Scientist: The target is a helix-turn-helix domain-containing protein from Nitrobacteraceae: MVAAALKTHVVAPEERSSAKGLLDLLAEAGGGGIGQVKLVFEPILGRKSAVVVPEGLVDVIKDLAGLIEGSRQISLFADDPEVTPEQASDLLGISRPTVVQRIKQGDLNARMVGAHHRIRMSDLIAFRQNEAEKTKTEFEARSKAARFAVANTVIEGGHVLPETEELMNEWVRGEIDDDELIEQGLKRFGPGA

The starting minibinder is: LERLLRRIERAAERDDPKAVKYAIFYAALGFENVEGVSEREIEEFKRRVAEIAERLLRRRRRR

A model of the two together, with the target as the first chain:
Amino acid sequence: MVAAALKTHVVAPEERSSAKGLLDLLAEAGGGGIGQVKLVFEPILGRKSAVVVPEGLVDVIKDLAGLIEGSRQISLFADDPEVTPEQASDLLGISRPTVVQRIKQGDLNARMVGAHHRIRMSDLIAFRQNEAEKTKTEFEARSKAARFAVANTVIEGGHVLPETEELMNEWVRGEIDDDELIEQGLKRFGPGA
Amino acid sequence: LERLLRRIERAAERDDPKAVKYAIFYAALGFENVEGVSEREIEEFKRRVAEIAERLLRRRRRR
Repeated sequence: MVAAALKTHVVAPEERSSAKGLLDLLAEAGGGGIGQVKLVFEPILGRKSAVVVPEGLVDVIKDLAGLIEGSRQISLFADDPEVTPEQASDLLGISRPTVVQRIKQGDLNARMVGAHHRIRMSDLIAFRQNEAEKTKTEFEARSKAARFAVANTVIEGGHVLPETEELMNEWVRGEIDDDELIEQGLKRFGPGA
Repeated sequence: LERLLRRIERAAERDDPKAVKYAIFYAALGFENVEGVSEREIEEFKRRVAEIAERLLRRRRRR
């Protein structure tokens, strides 16, 4: 069941502090590989109880504590559940119509259940990773091009004006596209300007 | 300047979508008070680069 397989938790500040404490404790106890540990519960009311936690589960606890320490919100799921476009939009931080548009464009894999899209969590994660890599690659390429332009200007005895540098940085950051860069450059700095 | 202009023209002819053509536009607009280069030469350079940029923009608008 799609909704039941995904759990979302907003991390409170005290939970983040506790997660750090847990990570520190686990580091002290085992160095780099703890193996098994004994987890002791000592409730305010009731009897003290304990369980031996196998190494595999200790590793999961360490991973979760690390995520809690470093995050404002975490999401947990088992297996490879399906989510709705609304759930996907929340997880991706984009609008639901944008999610549907990306599905129609073939960028995000989905299947139909009646009139509704269903998205596998694995496909959502792959989409997010691919989008992040595209953004990084574009930024790096644009940064290299900007540095090349500045270097060539300086070699020829010129210098890049502050206004021109600002426009280049907007383009590098992806705030304007190639056509806007050309148009603004001609408008602001073309012959006779 | 002539060497730089030749680089700009070659890059524009290759129609490389990511890089040198757009950076060329920035380089062309950053030349002021360059030693050994007259104001006339700078203006002519700007004019020629602007022509290249306008040609690129028209080509891209046609898709």

Where does it sit?

Colleague: On a mostly helical surface near the target's C-terminus. Binder L1, L4 and R7 lie by target N152 and E156, binder residues 30 to 34 follow the target loop around H159, and the binder's third helix runs from target P191 to the acidic D178, D179 and E183. All structures and binding effects here are computed, not measured.

Scientist: The opening round makes binder substitutions A19->P and E54->R. A19, in helix 2, has no steady contact, and E54, in helix 3, grazes target L186.

Colleague: The pair is predicted to be beneficial and becomes the reference. P19 packs on target W171, R54 still only grazes L186, and the pose shifts, bringing binder A27 onto target A149. Proline may suit both the helix start and the aromatic neighbour, but neither substitution is isolated.

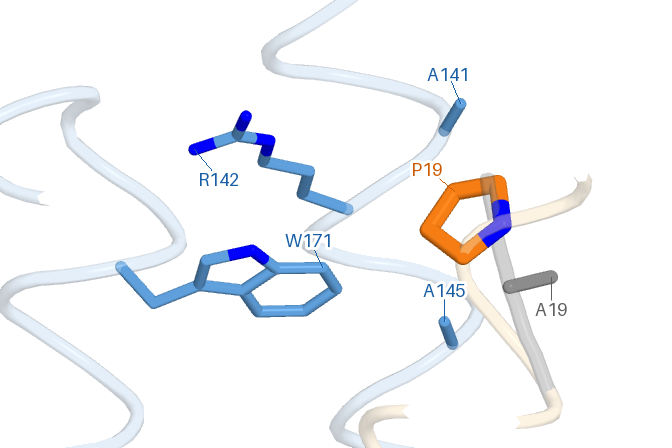
Binder A19->P near target A141, R142, A145 and W171, with the old side chain gray, the new orange and target residues blue. In every panel, a dashed line is a polar contact in that particular model; the text goes by what most predictions agree on, which may be fewer bonds.

Scientist: Next come F25->I, Y26->E and E32->T. F25 has no steady partner, Y26 lies against target T164, L167, M168, L181, G185 and F189, and loop residue E32 rests on target L161.

Colleague: Computed binding goes up, and all three carry forward. I25 meets target I182, T32 adds a backbone hydrogen bond to target H159, and E26 retains M168 and L181. Glutamate is an odd partner for that greasy patch, so the other gains may be compensating.

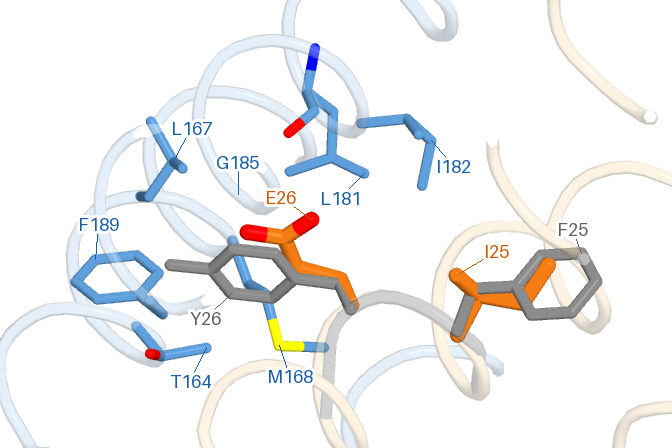
Binder Y26->E and F25->I beside target M168, L181, I182 and F189.

Scientist: What about R3->K, A23->V and R54->L? R3 forms a salt bridge with target E156, A23 sits on target A145 and W171, and R54 skims L186.

Colleague: They are expected to reduce affinity, so the reference stays. V23 and L54 gain packing, but K3 loses the salt bridge and binder P19 leaves target R142. The shorter lysine or crowding by valine could be responsible.

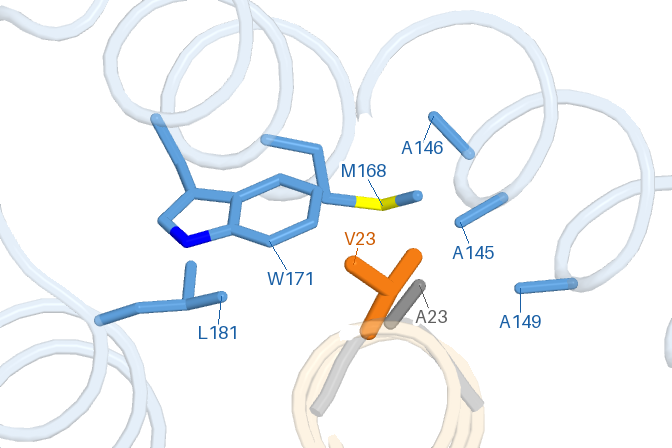
Binder A23->V among target A145, A146, A149 and W171.

Scientist: And L57->K alone? This helix 3 leucine lies against target D179, I182 and E183.

Colleague: It is predicted to be neutral and is not kept. K57 trades that packing for a salt bridge with E183, apparently an even exchange.

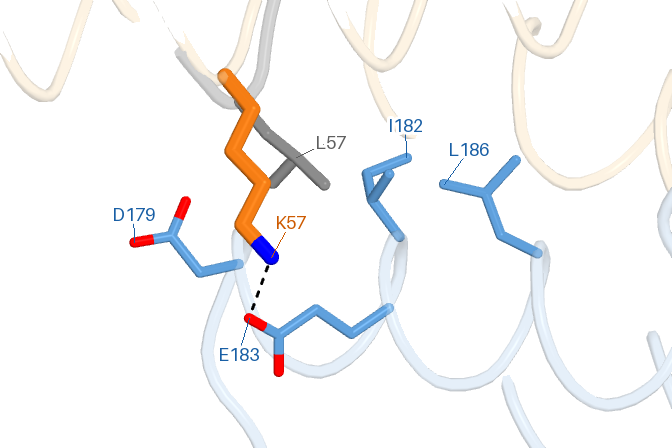
Binder L57->K near target D179, I182 and E183.

Scientist: Then N33->G, in the loop, where asparagine only brushes target G157, G158 and H159.

Colleague: This is expected to enhance affinity and joins the reference. G33 touches just as lightly, but binder F31 now packs on target E156, and binder R7 on target N152. Glycine's backbone freedom may help the loop settle.

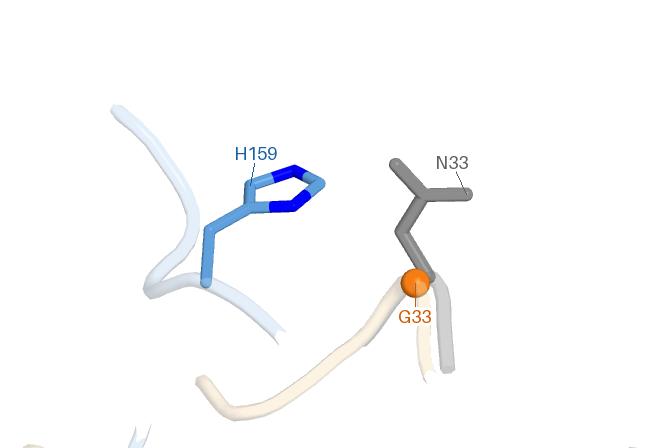
Binder N33->G beside target H159.

Scientist: How do P17->A, E26->R and F31->H fare? P17 grazes target D178, E26 contacts M168 and L181, and F31 lies on target T153, E156 and G158.

Colleague: Computed binding goes down sharply, and they are dropped. No reliable pose emerges, so contacts cannot explain it. A bulky cation at 26 or a more polar ring at 31 might disrupt packing.

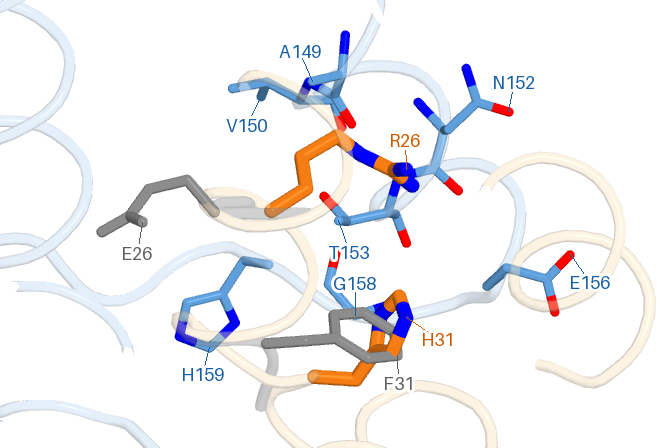
Binder E26->R and F31->H overlaid on the reference pose, with target T153, E156 and G158.

Scientist: Take K46->W. This helix 3 lysine hydrogen-bonds to the backbone of target F189 and rests on P191.

Colleague: It is predicted to be strongly deleterious and is discarded. The binder's placement becomes uncertain, so I can only guess that a large, rigid ring fits poorly there.

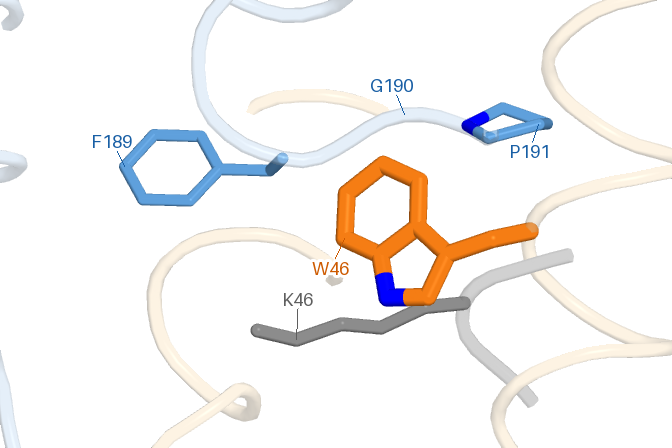
Binder K46->W near target F189, G190 and P191.

Scientist: Now L1->H, L29->Y and V34->H. L1's backbone hydrogen-bonds to target E156, L29 packs on target G185 and L186, and V34 on G157.

Colleague: Expected affinity falls steeply, leaving the reference unchanged. Y29 reaches F189 and H34 reaches G158, but H1 loses the hydrogen bond, and binder R7, P19 and I25 each lose packing. The larger side chains may lever the binder out of position.

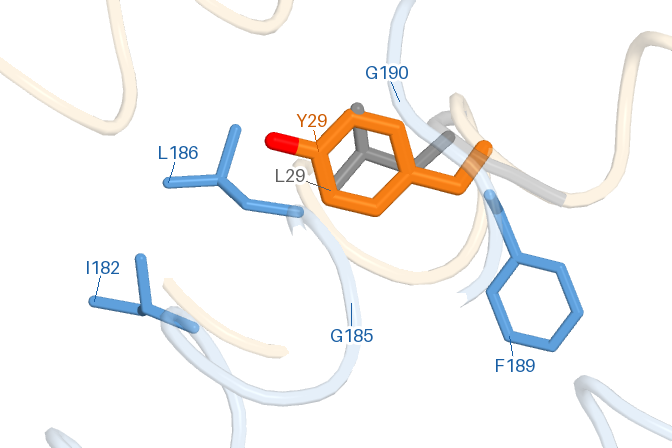
Binder L29->Y beside target G185, L186 and F189.

Scientist: What does E26->S do, given that glutamate touches target M168 and L181?

Colleague: Computed binding stays about level, and E26 remains. Serine touches the same residues, suggesting that the negative charge offers little net advantage.

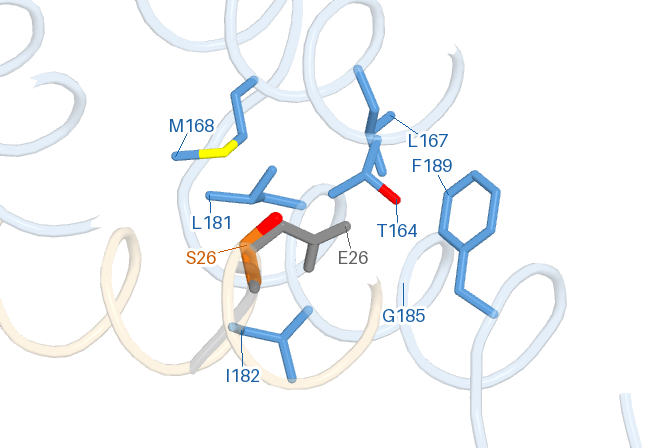
Binder E26->S facing target M168 and L181.

Scientist: And G30->D? That glycine, at the end of helix 2, makes a backbone hydrogen bond with target L161.

Colleague: It is expected to reduce affinity greatly and is set aside. D30 gains a hydrogen bond to target T164 and a salt bridge with target R188, but the backbone bond goes, as do contacts from binder R7, P19 and K46. Glycine probably permits a close approach that aspartate blocks.

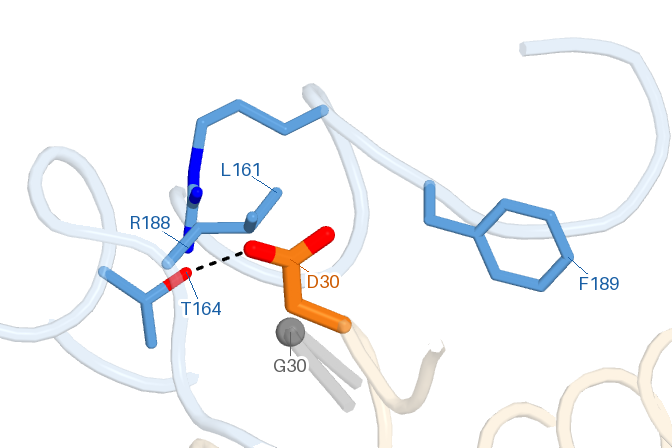
Binder G30->D among target L161, T164, R188 and F189.

Scientist: Consider P19->R, A53->F and R61->Q. P19 nestles among target A141, R142, A145 and W171, A53 meets target L186, and R61 pairs with target E183.

Colleague: The set is predicted to be highly deleterious and is not retained. There is no dependable pose to inspect. Repulsion from R142, bulk against L186 and a lost charge pair are all candidates.

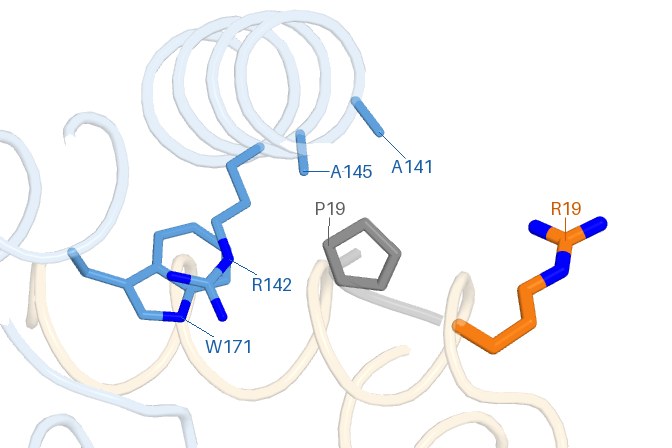
Binder P19->R superimposed on the reference pose, near target A141, R142, A145 and W171.

Scientist: What of A23->V with L29->F? A23 rests on target A145 and W171, and L29 on target G185 and L186.

Colleague: Computed binding drops a long way, so neither is kept. V23 adds target A146, A149 and M168, and F29 adds F189 and G190, while binder K46 loses its hydrogen bond. More contact need not mean better fit. Both positions may be short of room, though neither is varied alone.

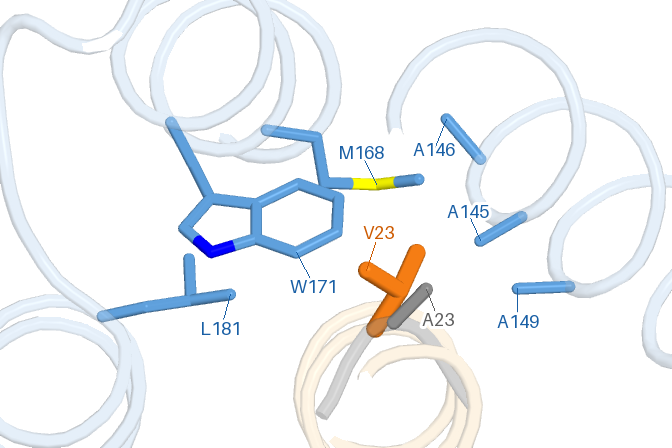
Binder A23->V against target A145, A149, M168 and W171.

Scientist: Next are R7->L, I24->L and E26->L. R7 hydrogen-bonds to and packs on target N152, I24 skims target F148, A149 and N152, and E26 touches M168 and L181.

Colleague: Together they are expected to enhance affinity, giving a new reference. L7 packs on F148 and N152, L24 on F148 and A149, and L26 extends to T164, L167 and F189. Covering nonpolar surface with leucines plausibly outweighs the hydrogen bonds lost at 7 and 46, although the credit is shared.

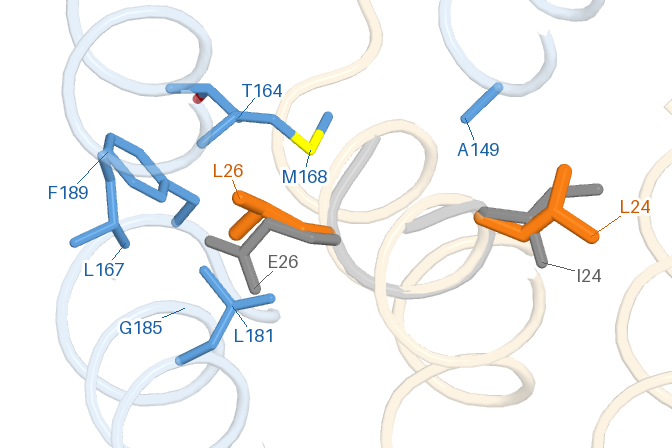
Binder E26->L and I24->L with target A149, L167, M168, L181 and F189.

Scientist: How about F31->W, K46->E and A53->E? F31 packs on target T153, E156 and G158, K46 now only brushes F189 and P191, and A53 sits on L186.

Colleague: They are predicted to be severely deleterious and are left out. Without a trustworthy pose, the cause is unclear. Tryptophan may be too large, or glutamate unwelcome against L186.

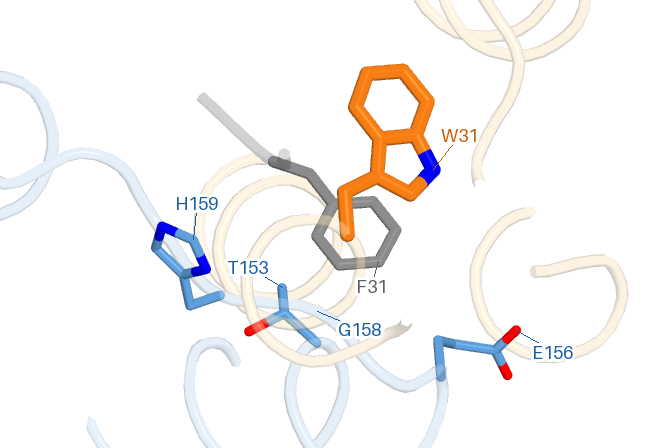
Binder F31->W laid onto the reference pose, beside target T153, E156, G158 and H159.

Scientist: And I25->K, where isoleucine packs on target I182?

Colleague: Computed binding goes down, so I25 stays. Lysine still touches I182, but binder L29 loses target F189. A branched nonpolar side chain probably covers that spot better than a flexible, charged one.

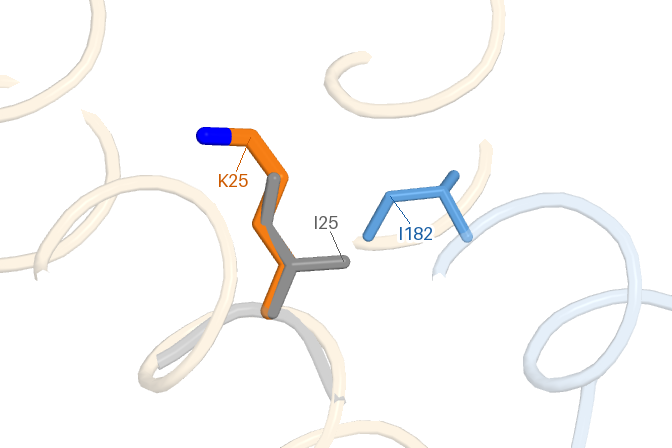
Binder I25->K next to target I182.

Scientist: Which design comes out best overall?

Colleague: The reference with the three new leucines. It has a confidently modelled interface and is predicted to bind far better than the start: LERLLRLIERAAERDDPKPVKYALILAALGFTGVEGVSEREIEEFKRRVAEIARRLLRRRRRR

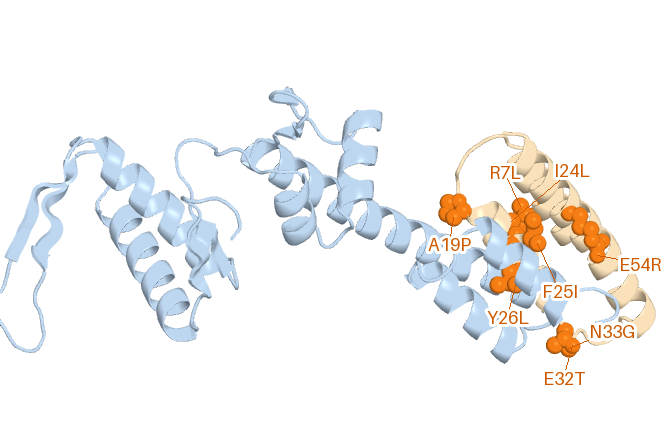
The final complex, with the target pale blue, the binder pale orange and side chains differing from the start as orange spheres.

Scientist: So what does this target want from a binder?

Colleague: The predictions favor a snug, nonpolar helix 2. Binder P19 and a small A23 sit by target W171, L24 joins helix 1's L7 on F148, I25 covers I182, L26 occupies the patch around M168 and L181, and L29 lies on L186 and F189. Further along, they favor glycine at 30 and 33, backbone hydrogen bonds from G30 and T32 to target L161 and H159, and F31 against T153. Charge suits the edges, with binder R3 facing target E156, R60 facing D179 and R61 facing E183, while 57 accepts leucine or lysine.

The clearest things to avoid are aspartate at 30, tryptophan at 46 and lysine at 25. Extra bulk at 23, 29 or 53 and replacements for F31 also look unfavorable, though that evidence comes only from combined substitutions.